# Minibinder design against a Paenibacillus small peptidoglycan-associated lipoprotein

The target is the small peptidoglycan-associated lipoprotein from Paenibacillus.

Target sequence: MRKLLLLALLVTLITGCSSNDREKAIDYLVKNQTNDVTVIVFGDKPSERSYIIDLQKNLQYINENLRTDNPIANVSYIDVSEKQQYNLEEIFKIQTYPHIIVFEKNQIVLEAQTPDEIVRFYEKEK

Starting binder sequence: DEKLREALRRIVAKYAEHLKRNNPFGYEVMKEVARDGNRKELEDLIEVLVHMYPSARKIVREILGQ

Here is the predicted structure of the unmutated complex.
Amino acid sequence: MRKLLLLALLVTLITGCSSNDREKAIDYLVKNQTNDVTVIVFGDKPSERSYIIDLQKNLQYINENLRTDNPIANVSYIDVSEKQQYNLEEIFKIQTYPHIIVFEKNQIVLEAQTPDEIVRFYEKEK
Amino acid sequence: DEKLREALRRIVAKYAEHLKRNNPFGYEVMKEVARDGNRKELEDLIEVLVHMYPSARKIVREILGQ
């Protein structure tokens, strides 16, 4: 009984800590989600304007042609060098910048480096 | 470039409430580009906004002489 309880506690600590922080971070990142999609761009410095403009162009293409009924409207930039509520680099194992995560509801459906990859992802969705 | 900046500034101002609510990240960059953007930045964002808000074509015509 005690040994089984200790084993269960150990497994819970490992899974619970990692799963709990990740779930909380995801809930935080998608809290203002609309149309079941959130796009988060992670950077380690202020974003380059050319990158953001390319993102806007690609999102407009997606919204006009691929997601006309459910346009992507929730897009955020997070500078990880600034104070964050969660250690997002560690939670999402981000190693290079810029880094894009696309959520559908609470699920990561794409991790990418360029806005064009988002277009290709949604083009493949039929 | 000055006419393009004026056009972008006018479009962003007209749709500011909708932009702030629905694309706040893009809105901040649009304001920056409207202040000091080069020709390519201005043209790209005006094109995005004209597709997003077709009525913005009227502003483009008034300012760019189309």

All structures and binding effects described here come from computation, not from experiment.

## L45F

The first candidate makes the replacement L45F in binder helix 3, which is predicted to diminish binding. L45 rests against target I53. Phenylalanine keeps that contact and also reaches target Q56, but the rigid ring may fit this helical surface less well than leucine. The starting design remains the baseline.

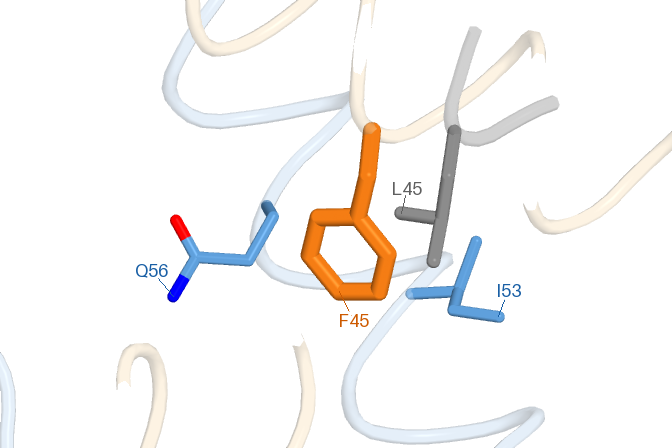
L45F beside target I53 and Q56, with the old side chain in gray, the new one in orange and target residues in blue. Dashes in these pictures mark polar contacts in a single prediction; some don't hold up in repeat predictions, and the text doesn't count them.

## E32Y

With E32Y in binder helix 2, the candidate is expected to be a much weaker binder. E32 only grazes target R49, yet with tyrosine there the complex cannot be modelled reliably. Lost negative charge near the arginine or added bulk could be responsible. E32 stays.

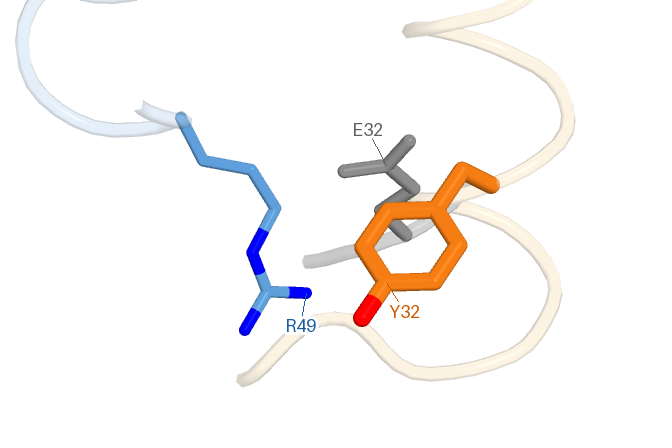
E32Y shown with target R49.

## N22H

The replacement N22H, in binder helix 1, is predicted to boost binding. Asparagine makes only glancing contact with target A73 and N74. Histidine hydrogen-bonds to target N74 and to the backbone of target N32, while its own backbone bonds to that of target V75.

Nearby, binder N23, P24 and F25 gain packing against target V75, S76 and V41, respectively, although binder D44 loses touch with target I53. The imidazole ring, able to donate and accept hydrogen bonds, probably helps seat this segment along the target strand. This candidate becomes the baseline.

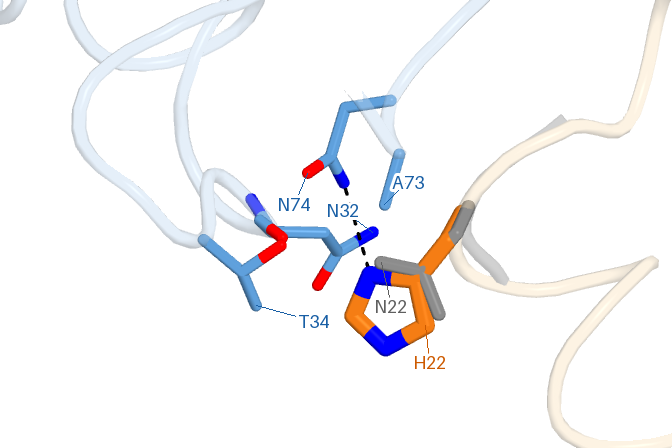
N22H with target N32, T34, A73 and N74, the old binder overlaid on the new pose.

## E41A

For E41A, in binder helix 3, the predicted effect is strongly negative. E41 forms a salt bridge with target R49 and lies against target I53. Alanine has neither the charge nor the reach for that role, and no dependable binding pose emerges. The baseline is unchanged.

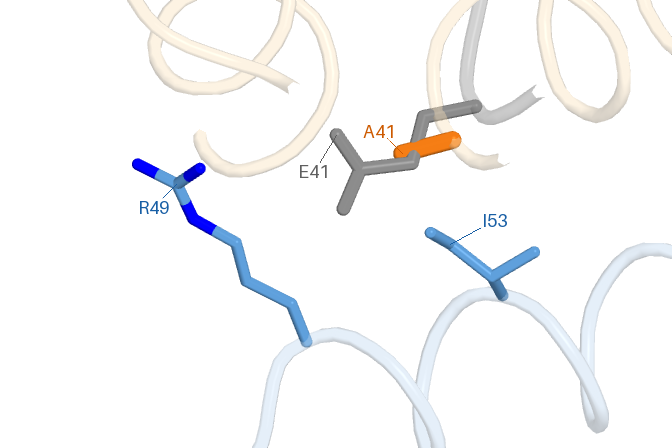
E41A shown with target R49 and I53.

## E41M

At the same position, E41M is predicted to be highly deleterious. Methionine is long enough to offer packing to target I53 but cannot pair with target R49, and the pose is again uncertain. This suggests that length cannot substitute for negative charge, and E41 is retained.

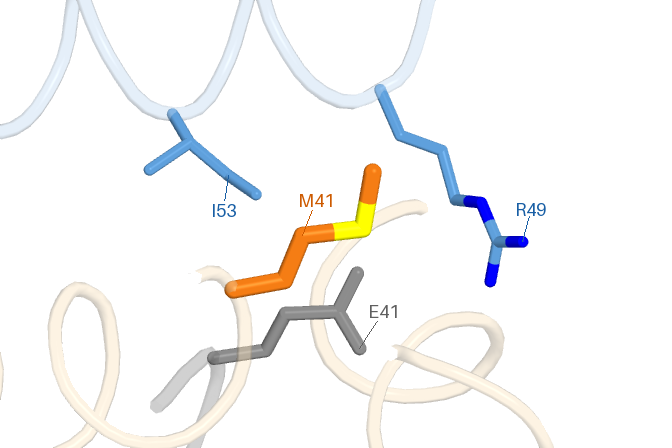
E41M shown with target R49 and I53.

## F25Y and H51S

This candidate combines F25Y in binder helix 2 with H51S in helix 3, and is expected to be a much stronger binder. F25 sits in a largely hydrophobic patch between a target helix and the neighboring strands, touching V41, S47, Y51, I52, L55, V75, S76 and Y77. Tyrosine keeps all but target Y51, preserves the backbone bond to target V75 and adds a hydrogen bond to target S47, which suits a ring tipped with a hydroxyl.

Binder H51 leans on target Q60 and E64 and hydrogen-bonds to the latter. The smaller serine keeps that bond and the Q60 contact. Binder E32 also gains a salt bridge with target R49. Because the replacements arrive together, neither can be credited alone; both enter the baseline.

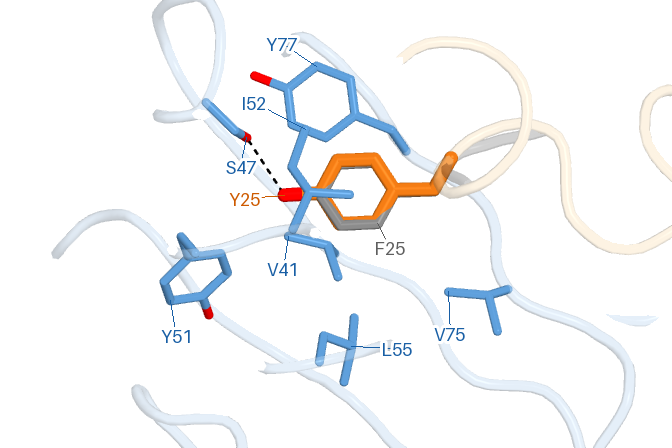
F25Y among target V41, S47, Y51, I52, L55, V75 and Y77.

## R5Y

R5Y, in binder helix 1, is predicted to diminish binding sharply. Neither side chain has a lasting contact with the target. Even so, binder H22 loses its bond to the target N32 backbone, and binder P24 and Y25 lose contact with target S76 and V41, respectively. The cause may lie within the binder's fold, but the contacts do not establish it. R5 stays.

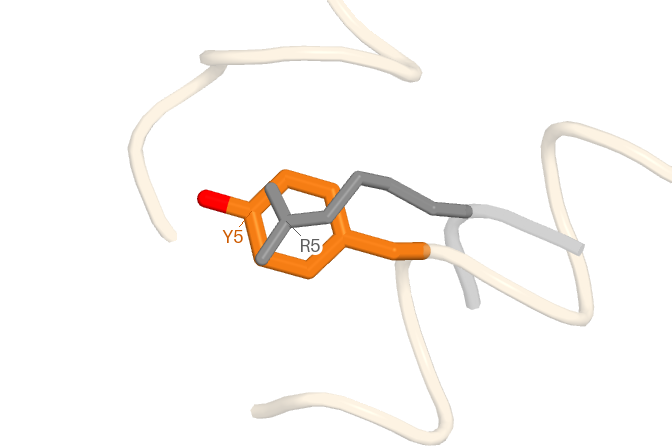
R5Y, with no target residue near enough to draw.

## Y25L

The predicted effect of Y25L, in binder helix 2, is negative. Leucine still touches target V41, I52, V75, S76 and Y77, but gives up target L55, the contact and hydrogen bond with S47, and the backbone bond to V75. A smaller side chain without a hydroxyl seems to fill the patch incompletely. The baseline keeps tyrosine.

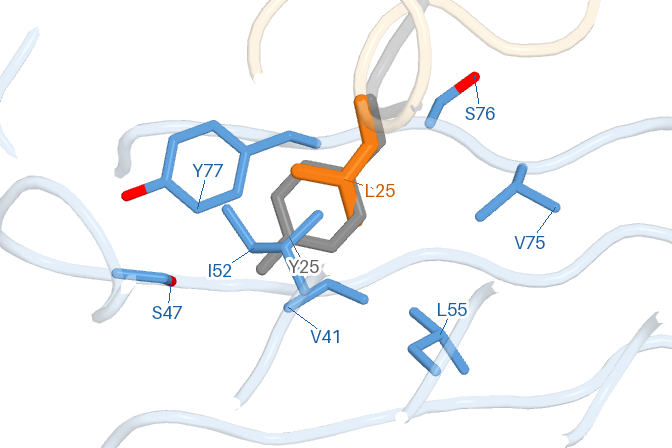
Y25L among target V41, S47, I52, L55, V75, S76 and Y77.

## H22Q

Making H22Q in binder helix 1 gives a candidate expected to bind far more weakly. Glutamine touches target A73 and retains the backbone bond to target V75, but loses histidine's bonds to target N32 and N74. Binder P24 and Y25 shed some packing, and Y25 bonds to the backbone of target S47 instead of its side chain.

A new bond from binder S51 to target Q60 does not compensate. Since asparagine also fares worse than histidine, the ring's geometry probably matters beyond polarity alone. H22 is kept.

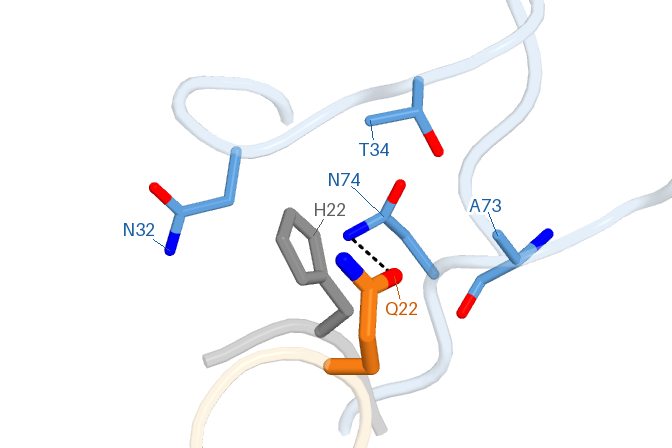
H22Q with target N32, T34, A73 and N74.

## K40L

In binder helix 3, K40L is predicted to be strongly deleterious. K40 lies near target K57, so leucine removes a pairing of like charges, but it makes no steady contact of its own. Binder H22, P24 and Y25 suffer the same losses as with R5Y. The local contacts do not explain this distant effect, and the replacement is dropped.

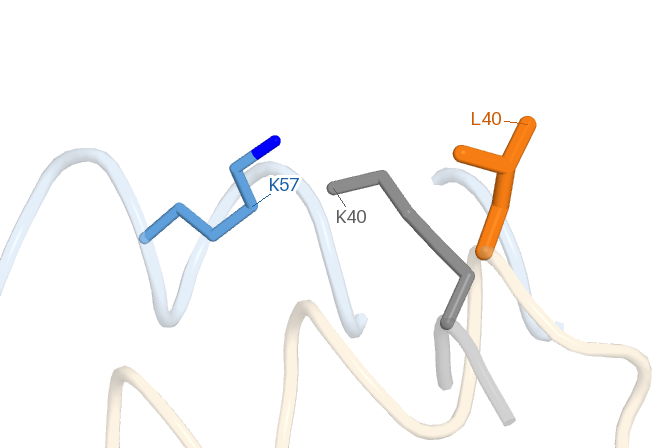
K40L shown with target K57.

## H18D and R21K

Together, H18D and R21K in binder helix 1 are predicted to diminish binding greatly. Position 18 has no stable target contact before or after, while lysine loses the light touch of R21 on target N32. The same contacts of binder H22, P24 and Y25 disappear again. Either replacement could be unsettling the end of the helix, and neither is carried forward.

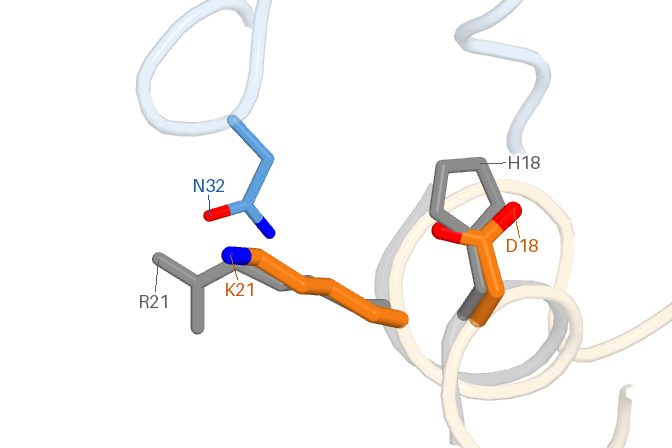
R21K and H18D shown with target N32.

## L49G

The replacement L49G, in binder helix 3, is predicted to be beneficial. Neither residue steadily touches the target. Elsewhere, binder E47 gains a salt bridge with target K57, and binder K40 is no longer close to that lysine. Packing is lost between binder V29 and target R49, and between binder V48 and target Q60.

Glycine usually destabilizes helices, but here it may let helix 3 settle into better charge pairing. This candidate is the new baseline.

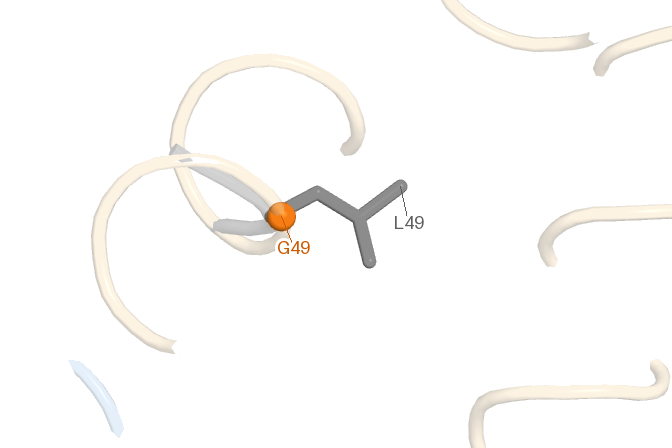
L49G, with no target residue near enough to draw.

## V33Y

A large negative effect is predicted for V33Y in binder helix 2. Valine nestles against target R49, whereas tyrosine leaves the binder without a trustworthy pose. The large ring probably crowds the arginine and the binder acids that pair with it. V33 remains.

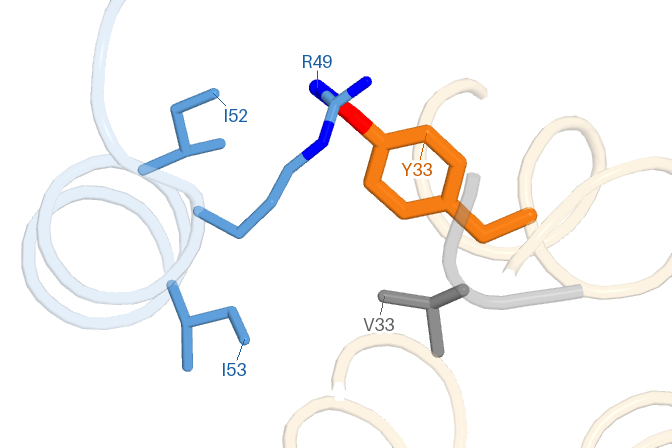
V33Y with target R49, I52 and I53.

## P24V

With P24V, at the start of binder helix 2, the candidate is expected to be a weaker binder. Proline lies against target S76. Valine instead makes a backbone bond with target V75, while binder Y25 loses its own bond to V75 and its contact with S76. Proline's rigidity may hold the tyrosine in register with the strand, and it stays in the baseline.

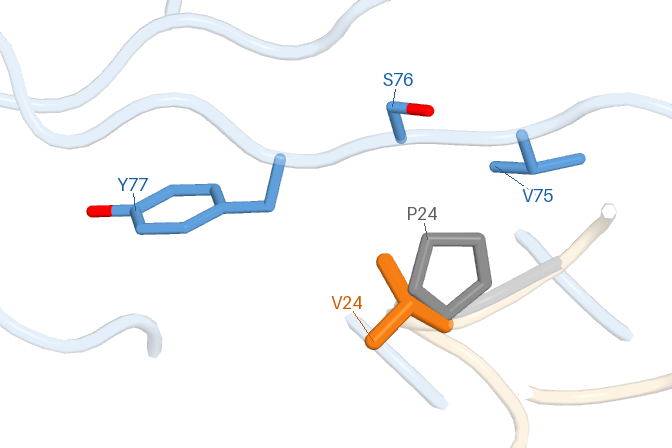
P24V with target V75, S76 and Y77.

## E41D

E41D, in binder helix 3, is predicted to be neutral. Aspartate keeps the contact with target I53 but loses the salt bridge to target R49. Binder E47 also loses its bridge to target K57, which again lies near binder K40. Set against alanine and methionine, this suggests that negative charge here matters more than the specific bridge. The baseline keeps E41.

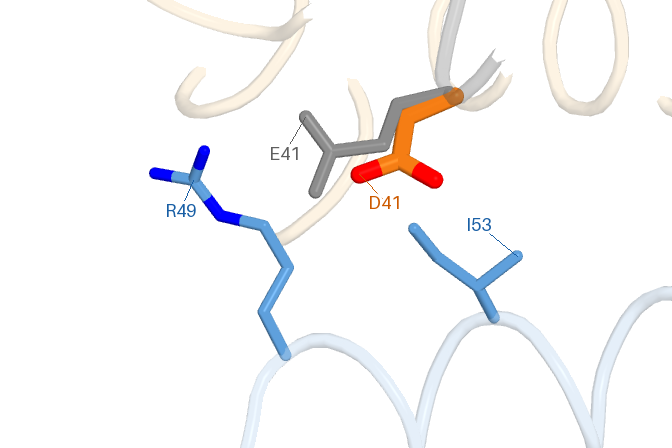
E41D shown with target R49 and I53.

## S51V

S51V, in binder helix 3, is predicted to diminish binding. Valine touches target Q60 and E64 but cannot supply the hydrogen bond to E64 that both serine and histidine can make. Binder R21 and H22 also lose contacts with target N32. This polar site appears to prefer a hydrogen-bond donor, so S51 is retained.

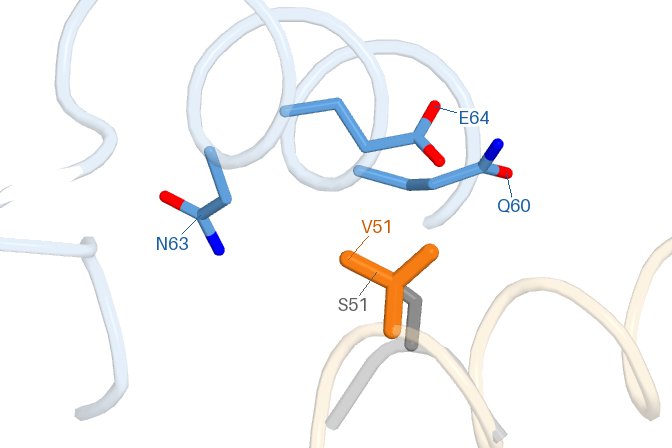
S51V with target Q60, N63 and E64.

## E47F

For E47F, also in binder helix 3, the predicted effect is negative. The salt bridge to target K57 gives way to a ring that merely brushes target Q60 and E64. Binder D44 and V48 gain packing, but binder K40 is again near target K57, and contacts with target N32 are lost. An acid seems better suited to this charged surface, and E47 stays.

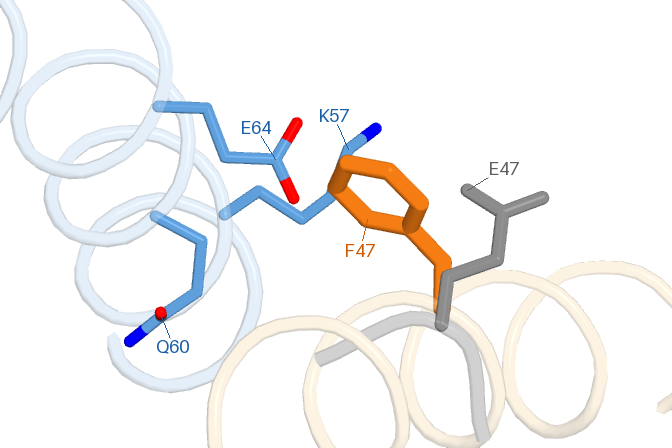
E47F with target K57, Q60 and E64.

## Y25D

The replacement Y25D, in binder helix 2, is predicted to be deleterious. Of tyrosine's broad set of contacts, aspartate retains only target Y77, and binder P24 comes away from target S76. A short, charged side chain is probably a poor match for this mostly nonpolar patch. The baseline is unchanged.

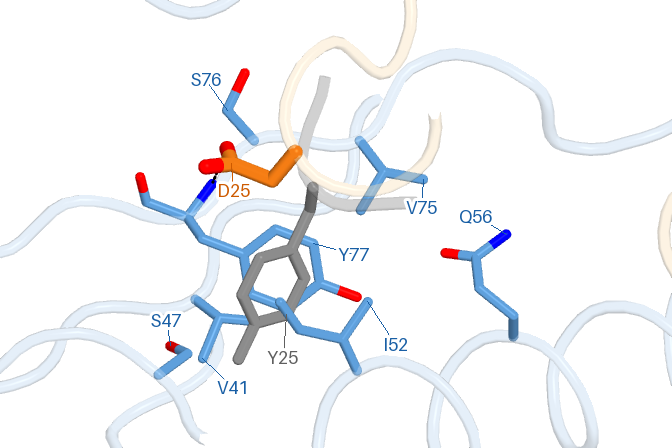
Y25D with target V41, S47, I52, Q56, V75, S76 and Y77.

## D36Q

D36Q, in the loop between binder helices 2 and 3, is predicted to leave binding about the same. The salt bridge to target R49 becomes a faint contact, and binder E47 loses its bridge to target K57, while binder V29 regains contact with R49. Binder E32 and E41 may supply enough negative charge without D36. The replacement is not adopted.

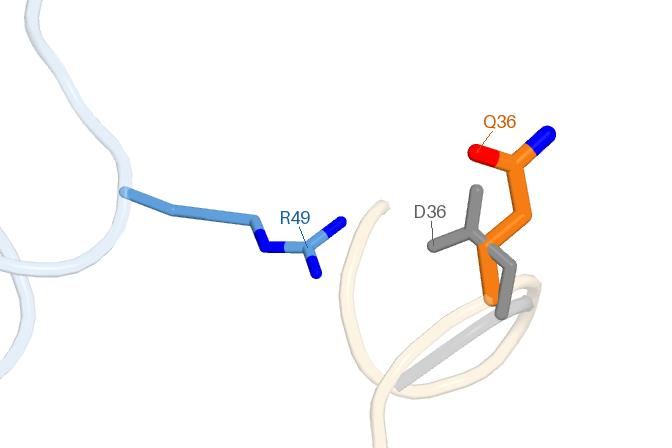
D36Q shown with target R49.

## The final design

The best design carries N22H, F25Y, L49G and H51S. Its interface is modelled with confidence, and it is expected to be a much stronger binder than the starting design.

Final binder sequence: DEKLREALRRIVAKYAEHLKRHNPYGYEVMKEVARDGNRKELEDLIEVGVSMYPSARKIVREILGQ

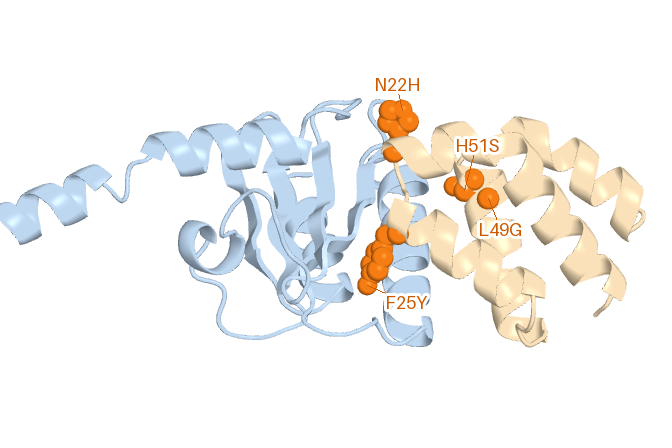
The whole final complex, with the target in pale blue, the binder in pale orange and side chains that differ from the start as orange spheres.

## What the target wants from a binder

The predictions favor an anchor at binder positions 22 to 25, along the target strand around V75. Histidine at 22 links target N32 and N74, proline at 24 rests on target S76, and an aromatic residue at 25 fills the patch around target V41, I52, L55 and Y77. Tyrosine there also hydrogen-bonds to target S47.

Along the target helix, the models favor acids facing the basic residues: binder E32 and an acid at 41 near target R49, and binder E47 alongside D44 at target K57. The charge at binder position 36 appears dispensable. Aliphatic side chains at binder 33 and 45 suit target R49 and I53, and a hydrogen-bond donor at 51 suits target E64. Glycine is favored over leucine at binder 49, apparently indirectly.

The predictions argue against aromatic rings at binder positions 32, 33, 45 and 47, uncharged residues at 41, and leucine or aspartate at 25. Positions with little direct contact also call for care, since R5Y, K40L and the H18D/R21K pair each loosen the modelled anchor.